# Stepwise mutation of a minibinder against a DndE family protein

The target was a DndE family protein from Bacillaceae.

Target sequence: MARIKLSKQGFTYLSVIMAELGMELGEGKKNERPDALRIAFAKGLTADSLPDENEKKDWSDFEAPTTAIAKENNLLLFKHLMINRLGKKIPDEEIEKYISLFIDHGLKVMYQEIQNLTHMDNYIIYLWEKHANMIK

Starting minibinder: NDDDFKLEVEVEDDEVIVRLNIDGKEYVFKLVEDEDGDFDEFTYDSDDDNPEDYEKILRLAVLLFSLFNVKPDEIEEAIKKLFQ

This is the structural model for those sequences.
């Protein structure tokens, strides 16, 4: 079964990003890592830059099924958003590869944004206001 | 209001229909799978704005809903403060 992967750098960024989003991984608490990965995927899609498909990445041991990121109908939507963003077809057998590339890209972009925040900033409100203003 | 931010994805006869409500504006997208994966038809039922890049709007909407699904109370509270 094809799996979603993260670079070692992306996996490290994920811990920082989850902390800034107020997300927890704990005994007896909801596992919020899939939520963070969905946010990162969407952030990668919306970023001004595209992921570098030709970059050789140092992949981590992290793997997740695509169903953790995109349930049935959403997977079709995400496929078409990636095709549109890249301007090219994506074979069905490569969907997980591109989801992984966009997630990893989103993690990098989010980490860069977090490095520029002040202590008084709230990252999820920052994200909301930034991107809601782009729709007007 | 519970429906201020709502994203629905429906699949019928190989078409993907996305219904999006953001802050009182409604957008309806039809995605027809072709060689390039382009959206086939756009409509939105609001102030009659016709942005040039509906696919950019949909990418942004996916992000906004992913944030809202995780922290709905914080986002709703921030919106309410704007109207106080």

All structures and binding outcomes described here were computed, not measured.

## Step 1: Leu63Val + Lys71Phe + Ala78Tyr

With Leu63Val + Lys71Phe + Ala78Tyr, predicted affinity improved. Val63, on the binder's first helix, kept leucine's contacts with target Ala42, Lys43, Thr46 and His131. In the following loop, Phe71 gave up lysine's hydrogen bond to the target's Gly22 backbone but added Leu21 and Met23 to its Ile124 contact. On the second helix, Tyr78 reached across target Ile125, Trp128 and Glu129, hydrogen-bonding to the glutamate, where alanine had only grazed Ile125. The aromatic rings plausibly buried more hydrophobic surface, though neither was tested alone. This design became the parent.

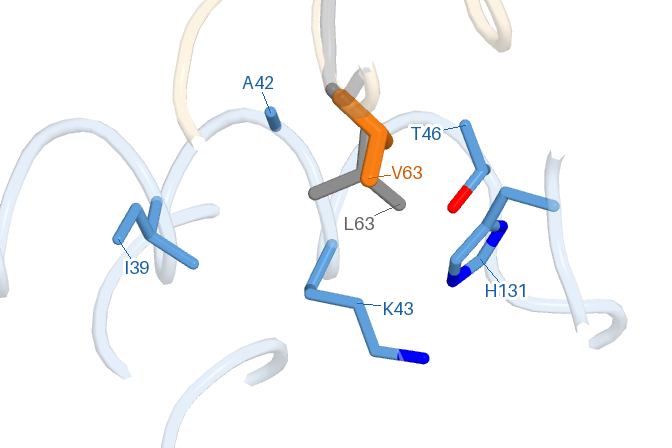
Leu63Val, old side chain gray and new orange, with target Ile39, Ala42, Lys43, Thr46 and His131 in blue. Here and below, any dashes link polar atoms that lie close in one sampled model; a bond that most other predictions lack is treated as absent in the text.

## Step 2: Ser66Ala + Phe71His

Bearing Ser66Ala + Phe71His, the binder was predicted to bind far less strongly, with no reliable placement on the target. Ser66, in the first helix, had rested against target Ile39. The more polar histidine may have suited Phe71's hydrophobic patch poorly, but the two effects were inseparable. The parent stayed.

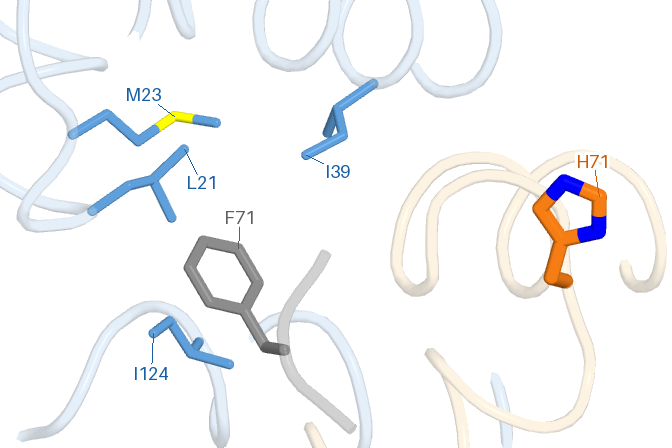
Phe71His, superposed on the parent's pose, with target Leu21, Met23, Ile39 and Ile124.

## Step 3: Asp14Glu + Glu55Met + Ala61Leu

In the model, Asp14Glu + Glu55Met + Ala61Leu left the binder worse at binding. Loop position 14 made no lasting contact either way. In the first helix, Met55 kept target Asn84 but lost glutamate's packing and hydrogen bond with His80. Leu61 gained a firmer hold on target Ile135, while binder Val62 and Val63 lost target Ala42 and Lys43, respectively. Perhaps the bulkier leucine nudged the helix. None was kept.

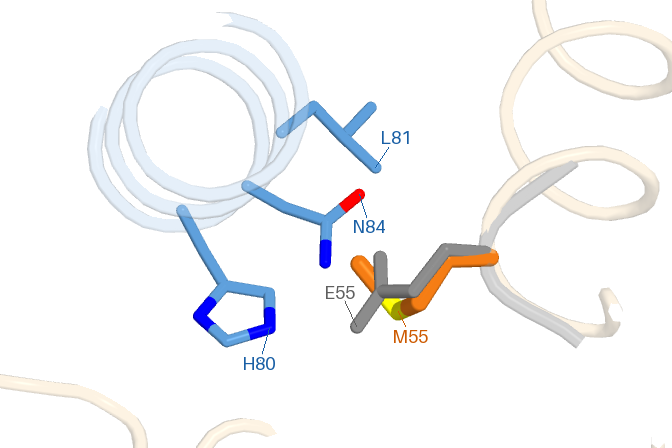
Glu55Met with target His80, Leu81 and Asn84.

## Step 4: Phe39Asn + Ile57Ser + Tyr78Leu

Predicted affinity fell sharply with Phe39Asn + Ile57Ser + Tyr78Leu, and no dependable complex emerged. Phe39, on the binder's fourth strand, had touched target Leu76 and made a backbone hydrogen bond to His80; Ile57 had only brushed Ile135. Leucine could supply neither Tyr78's ring against target Trp128 nor its hydroxyl for Glu129, which may have contributed. The variant was dropped.

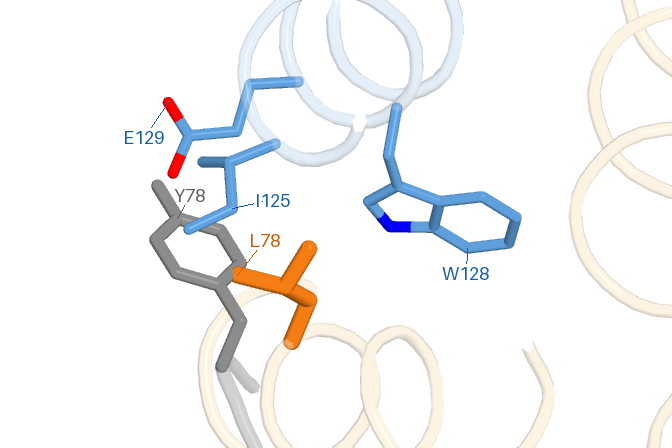
Tyr78Leu with target Ile125, Trp128 and Glu129.

## Step 5: Val11Thr + Phe39Lys + Phe71Tyr

Carrying Val11Thr + Phe39Lys + Phe71Tyr, the binder had roughly unchanged predicted strength. Thr11, on the first strand, traded target Leu76 for a hydrogen bond to Asn73. Tyr71 held target Ile124 and exchanged packing against Leu21 and Met23 for a hydrogen bond to the Leu21 backbone. Lys39 had no persistent partner, suggesting Phe39's contacts were dispensable here. The new polar bonds may have offset the losses, and the parent remained.

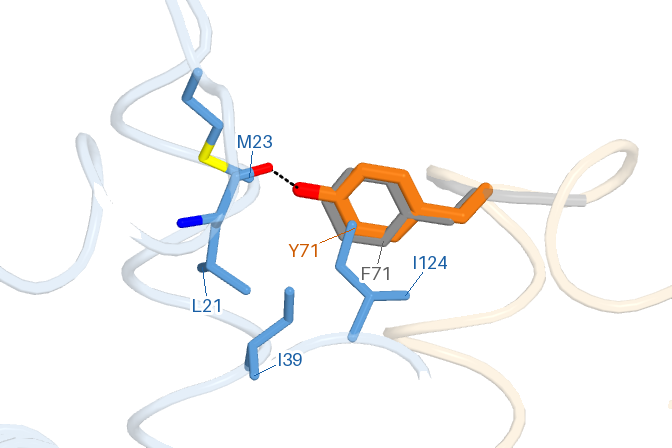
Phe71Tyr with target Leu21, Met23, Ile39 and Ile124.

## Step 6: Val11Thr + Glu74Asn + Tyr78Arg

Val11Thr + Glu74Asn + Tyr78Arg left the modelled binder much worse at binding, without a trustworthy pose. Thr11 had just been tolerated, and Glu74, on the second helix, had scarcely reached target Ile125. Suspicion therefore fell on Arg78, whose flexible, charged side chain might pair with target Glu129 but would cover Ile125 and Trp128 poorly. It was not kept.

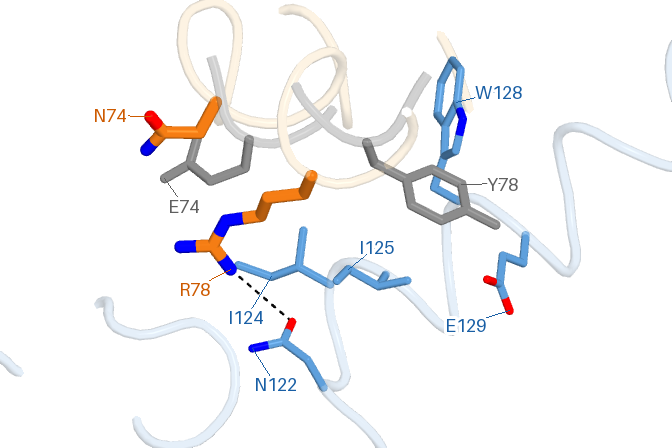
Tyr78Arg and Glu74Asn with target Asn122, Ile124, Ile125, Trp128 and Glu129.

## Step 7: Val18Thr + Phe39Leu + Ile75Val

After Val18Thr + Phe39Leu + Ile75Val, predicted affinity was much lower. Thr18, on the second strand, nearly lost valine's contact with target Leu77. Leu39 touched target His80 but lost Leu76 and the backbone hydrogen bond. Val75 still met target Trp128, although binder Phe68 no longer did. Smaller or more polar side chains seemed to loosen packing at several places at once. The parent stood.

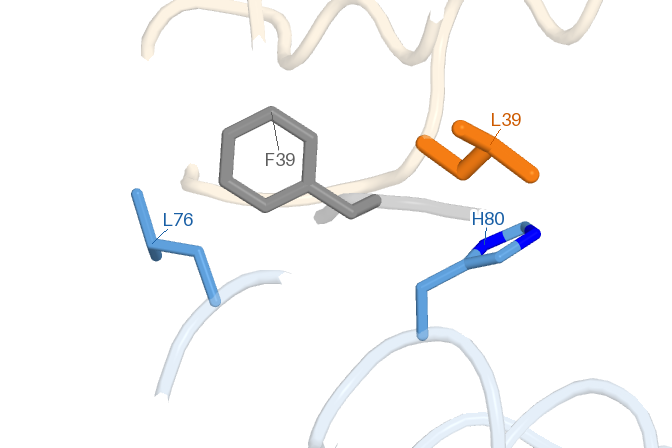
Phe39Leu with target Leu76 and His80.

## Step 8: Phe42Trp + Arg59Ser + Phe71Leu

With Phe42Trp + Arg59Ser + Phe71Leu, the binder was predicted to bind far more weakly and had no credible pose. Arg59, in the first helix, had lain along target Leu45, Leu81 and Arg85 and hydrogen-bonded to Asn84, a span beyond serine's reach. Position 71 also lost its ring, and tryptophan added bulk where Phe42 had just skimmed target His80. Any of these could have mattered, and all were discarded.

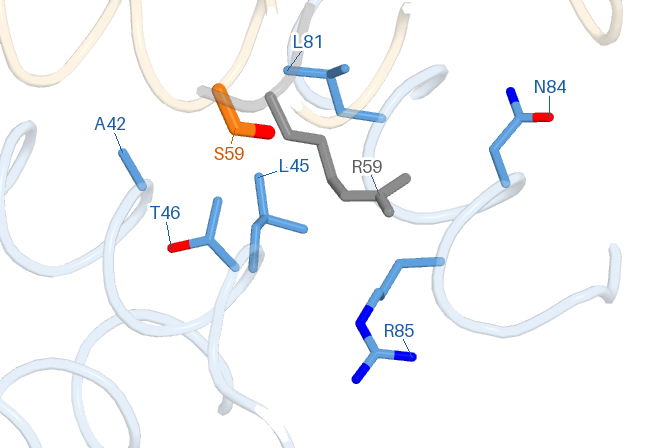
Arg59Ser with target Ala42, Leu45, Thr46, Leu81, Asn84 and Arg85.

## Step 9: Glu10Arg + Phe39Tyr + Leu58Tyr

Computed affinity dropped steeply with Glu10Arg + Phe39Tyr + Leu58Tyr, and the complex became uncertain. Glu10 had hardly met target Asn73, and Tyr39 added only a hydroxyl. Leu58, in the first helix, had nestled against target Leu81, where a larger, partly polar tyrosine may not have fitted. The parent was retained.

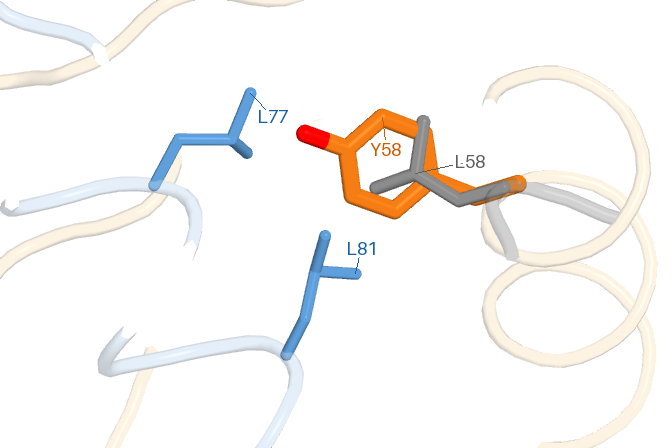
Leu58Tyr with target Leu77 and Leu81.

## Step 10: Phe39Ile + Leu58Tyr + Val63Asn

The model made Phe39Ile + Leu58Tyr + Val63Asn a far poorer binder, with no convincing placement. Tyr58 was again implicated without being isolated, and position 39 lost its ring. Asn63 also put an amide between target Ala42, Lys43, Thr46 and His131, where leucine and valine had both fitted; burying it without partners could have been costly. Nothing was carried forward.

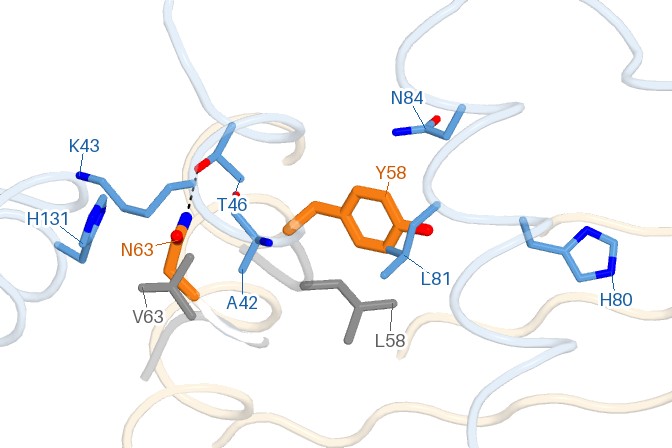
Val63Asn and Leu58Tyr with target Ala42, Lys43, Thr46, His80, Leu81, Asn84 and His131.

## Step 11: Phe71Gly + Glu74Arg

Bearing Phe71Gly + Glu74Arg, the binder was expected to bind much less strongly, and its position was unresolved. Glycine left nothing to cover target Leu21, Met23 and Ile124 and probably loosened the loop. The charge reversal at peripheral position 74 might also have hurt. The parent stayed.

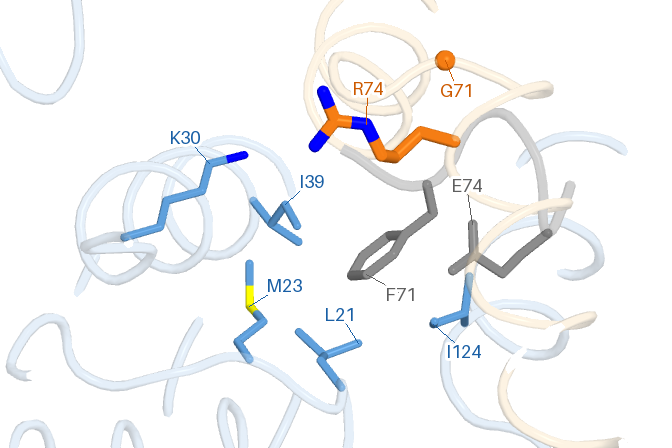
Glu74Arg and Phe71Gly, superposed on the parent's pose, with target Leu21, Met23, Lys30, Ile39 and Ile124.

## Step 12: Asp40Ile + Leu60His

In the model, Asp40Ile + Leu60His left the binder better at binding. His60, in the first helix, preserved leucine's packing against target Thr46, Met134 and Ile135 and added a hydrogen bond to His131. Ile40, on the fourth strand, settled against target His80, which aspartate had only grazed. Together these apparently outweighed losses that included binder Asp38's salt bridge to target Lys89. This became the parent.

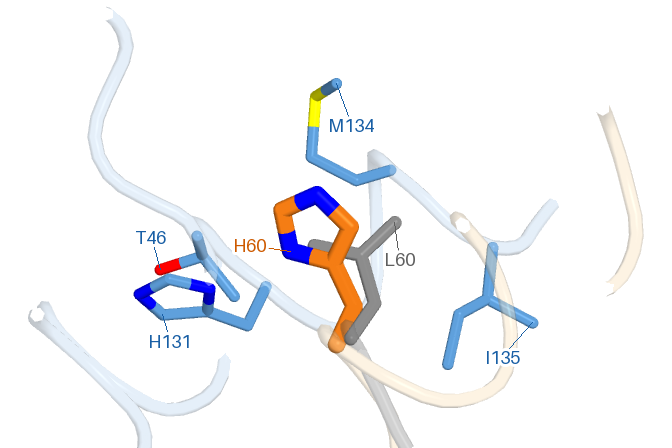
Leu60His with target Thr46, His131, Met134 and Ile135.

## Step 13: Lys56Arg + Leu67Phe + Phe71Arg

Predicted affinity worsened with Lys56Arg + Leu67Phe + Phe71Arg. In the first helix, Arg56 gained a hydrogen bond to the target's Met134 backbone, and Phe67 added Ile124 to leucine's partners, Ile39, Leu127 and Trp128. Arg71 formed a salt bridge with target Glu32 and a hydrogen bond to the Gly22 backbone but abandoned Leu21 and Met23. Those polar bonds may not have repaid the lost hydrophobic cover. The variant was set aside.

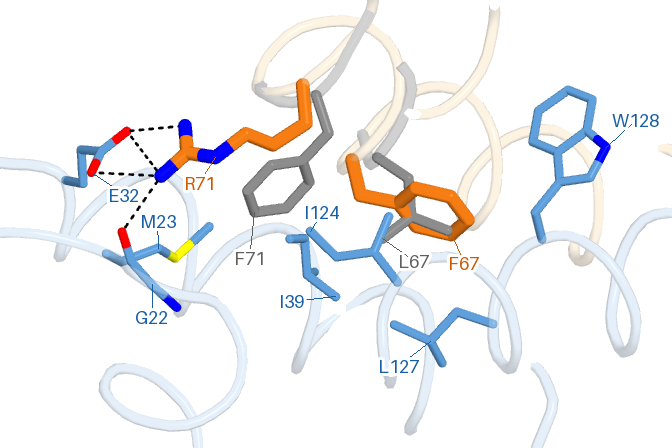
Phe71Arg and Leu67Phe with target Gly22, Met23, Glu32, Ile39, Ile124, Leu127 and Trp128.

## Step 14: His60Trp + Leu67Met

Carrying His60Trp + Leu67Met, the binder was predicted to bind far more weakly, with no reliable pose. Tryptophan may have been too large for the site beside target His131 that had accepted leucine and histidine. Methionine also replaced branched Leu67 with a more flexible chain against target Ile39, Leu127 and Trp128. Neither was kept.

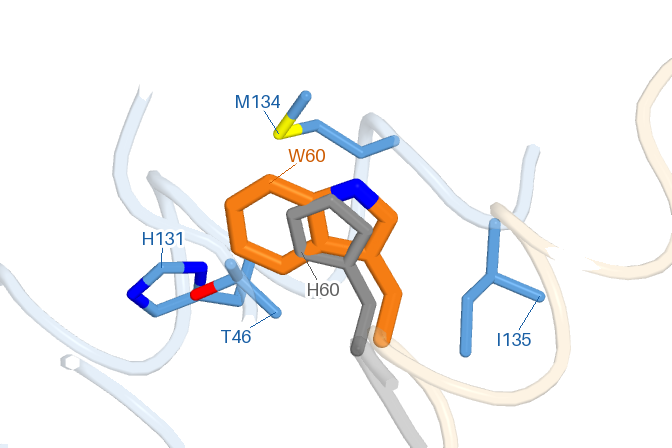
His60Trp with target Thr46, His131, Met134 and Ile135.

## Step 15: Phe42Tyr + Arg59Leu + Ala61Pro

Phe42Tyr + Arg59Leu + Ala61Pro left the modelled binder much worse off, without a dependable complex. Leu59 removed the like-charge pairing with target Arg85 but could not hydrogen-bond to Asn84. Proline probably distorted the first helix, obscuring the effects of Leu59 and of Tyr42, a position on the fringe of the interface. The parent remained.

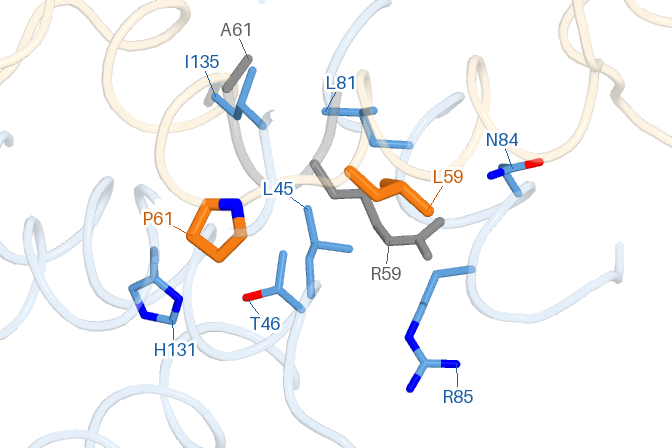
Arg59Leu and Ala61Pro with target Leu45, Thr46, Leu81, Asn84, Arg85, His131 and Ile135.

## Step 16: Glu10Asp + Val32Lys + Glu55Met

With Glu10Asp + Val32Lys + Glu55Met, predicted affinity rose. Asp10 still only brushed target Asn73, and position 32, on the third strand, stayed clear of the target. Met55 again kept Asn84 and lost His80, as in step 3, where the outcome was the opposite. Binder Val11 picked up target Asn73 and Leu76, and Val16 took up Leu77 as Leu31 lost it. The sheet may have reseated, but the mutated residues' own contacts did not explain the gain. All three were kept.

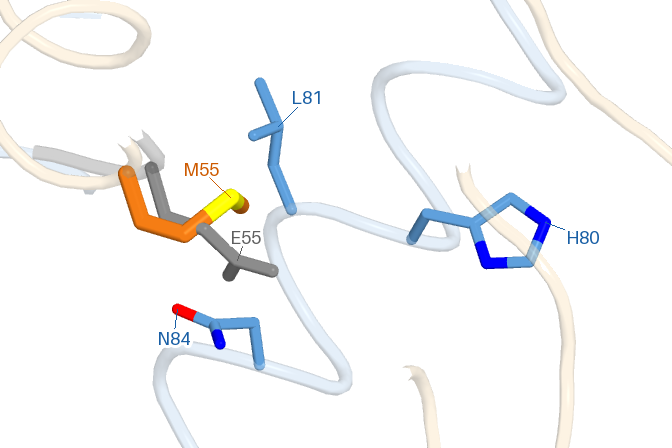
Glu55Met with target His80, Leu81 and Asn84.

## The final design

The best design combined steps 1, 12 and 16. It was predicted to bind far better than the start, with a confidently modelled interface.

Final sequence: NDDDFKLEVDVEDDEVIVRLNIDGKEYVFKLKEDEDGDFIEFTYDSDDDNPEDYMKILRHAVVLFSLFNVFPDEIEEYIKKLFQ

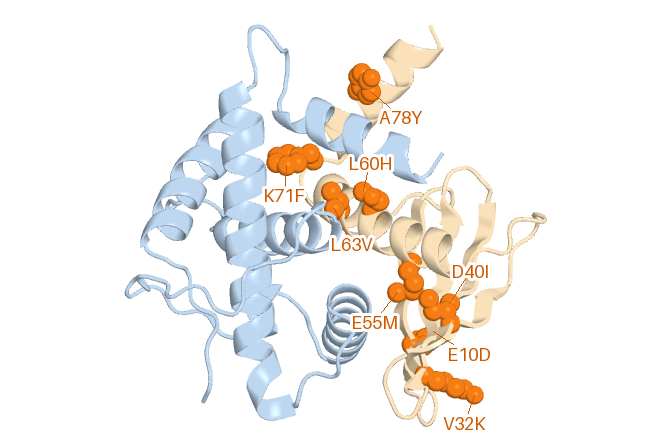
The final complex, target pale blue and binder pale orange, with side chains that differ from the start as orange spheres.

## What this target wants

The predictions favored a largely hydrophobic first helix laid against the target's helices: leucine at binder positions 58, 64 and 67, and valine at 62 and 63. Its favored polar residues had specific target partners, Arg59 with Asn84 and His60 with His131.

Target Trp128 was a hub for binder Phe5, Leu64, Phe68, Ile75, Tyr78 and Ile79, with Tyr78 also bonding to Glu129. At binder position 71, the predictions favored phenylalanine over target Leu21, Met23 and Ile124, and tolerated tyrosine. On the sheet, they favored valines at 9, 11, 16 and 18, facing target Asn73, Leu76, Leu77 and His80.

Poorer predictions accompanied large aromatics at binder positions 58 and 60, asparagine at 63, proline in the first helix, and replacement of Arg59 or Tyr78. Since mutations always came in groups, each of these preferences remains an inference.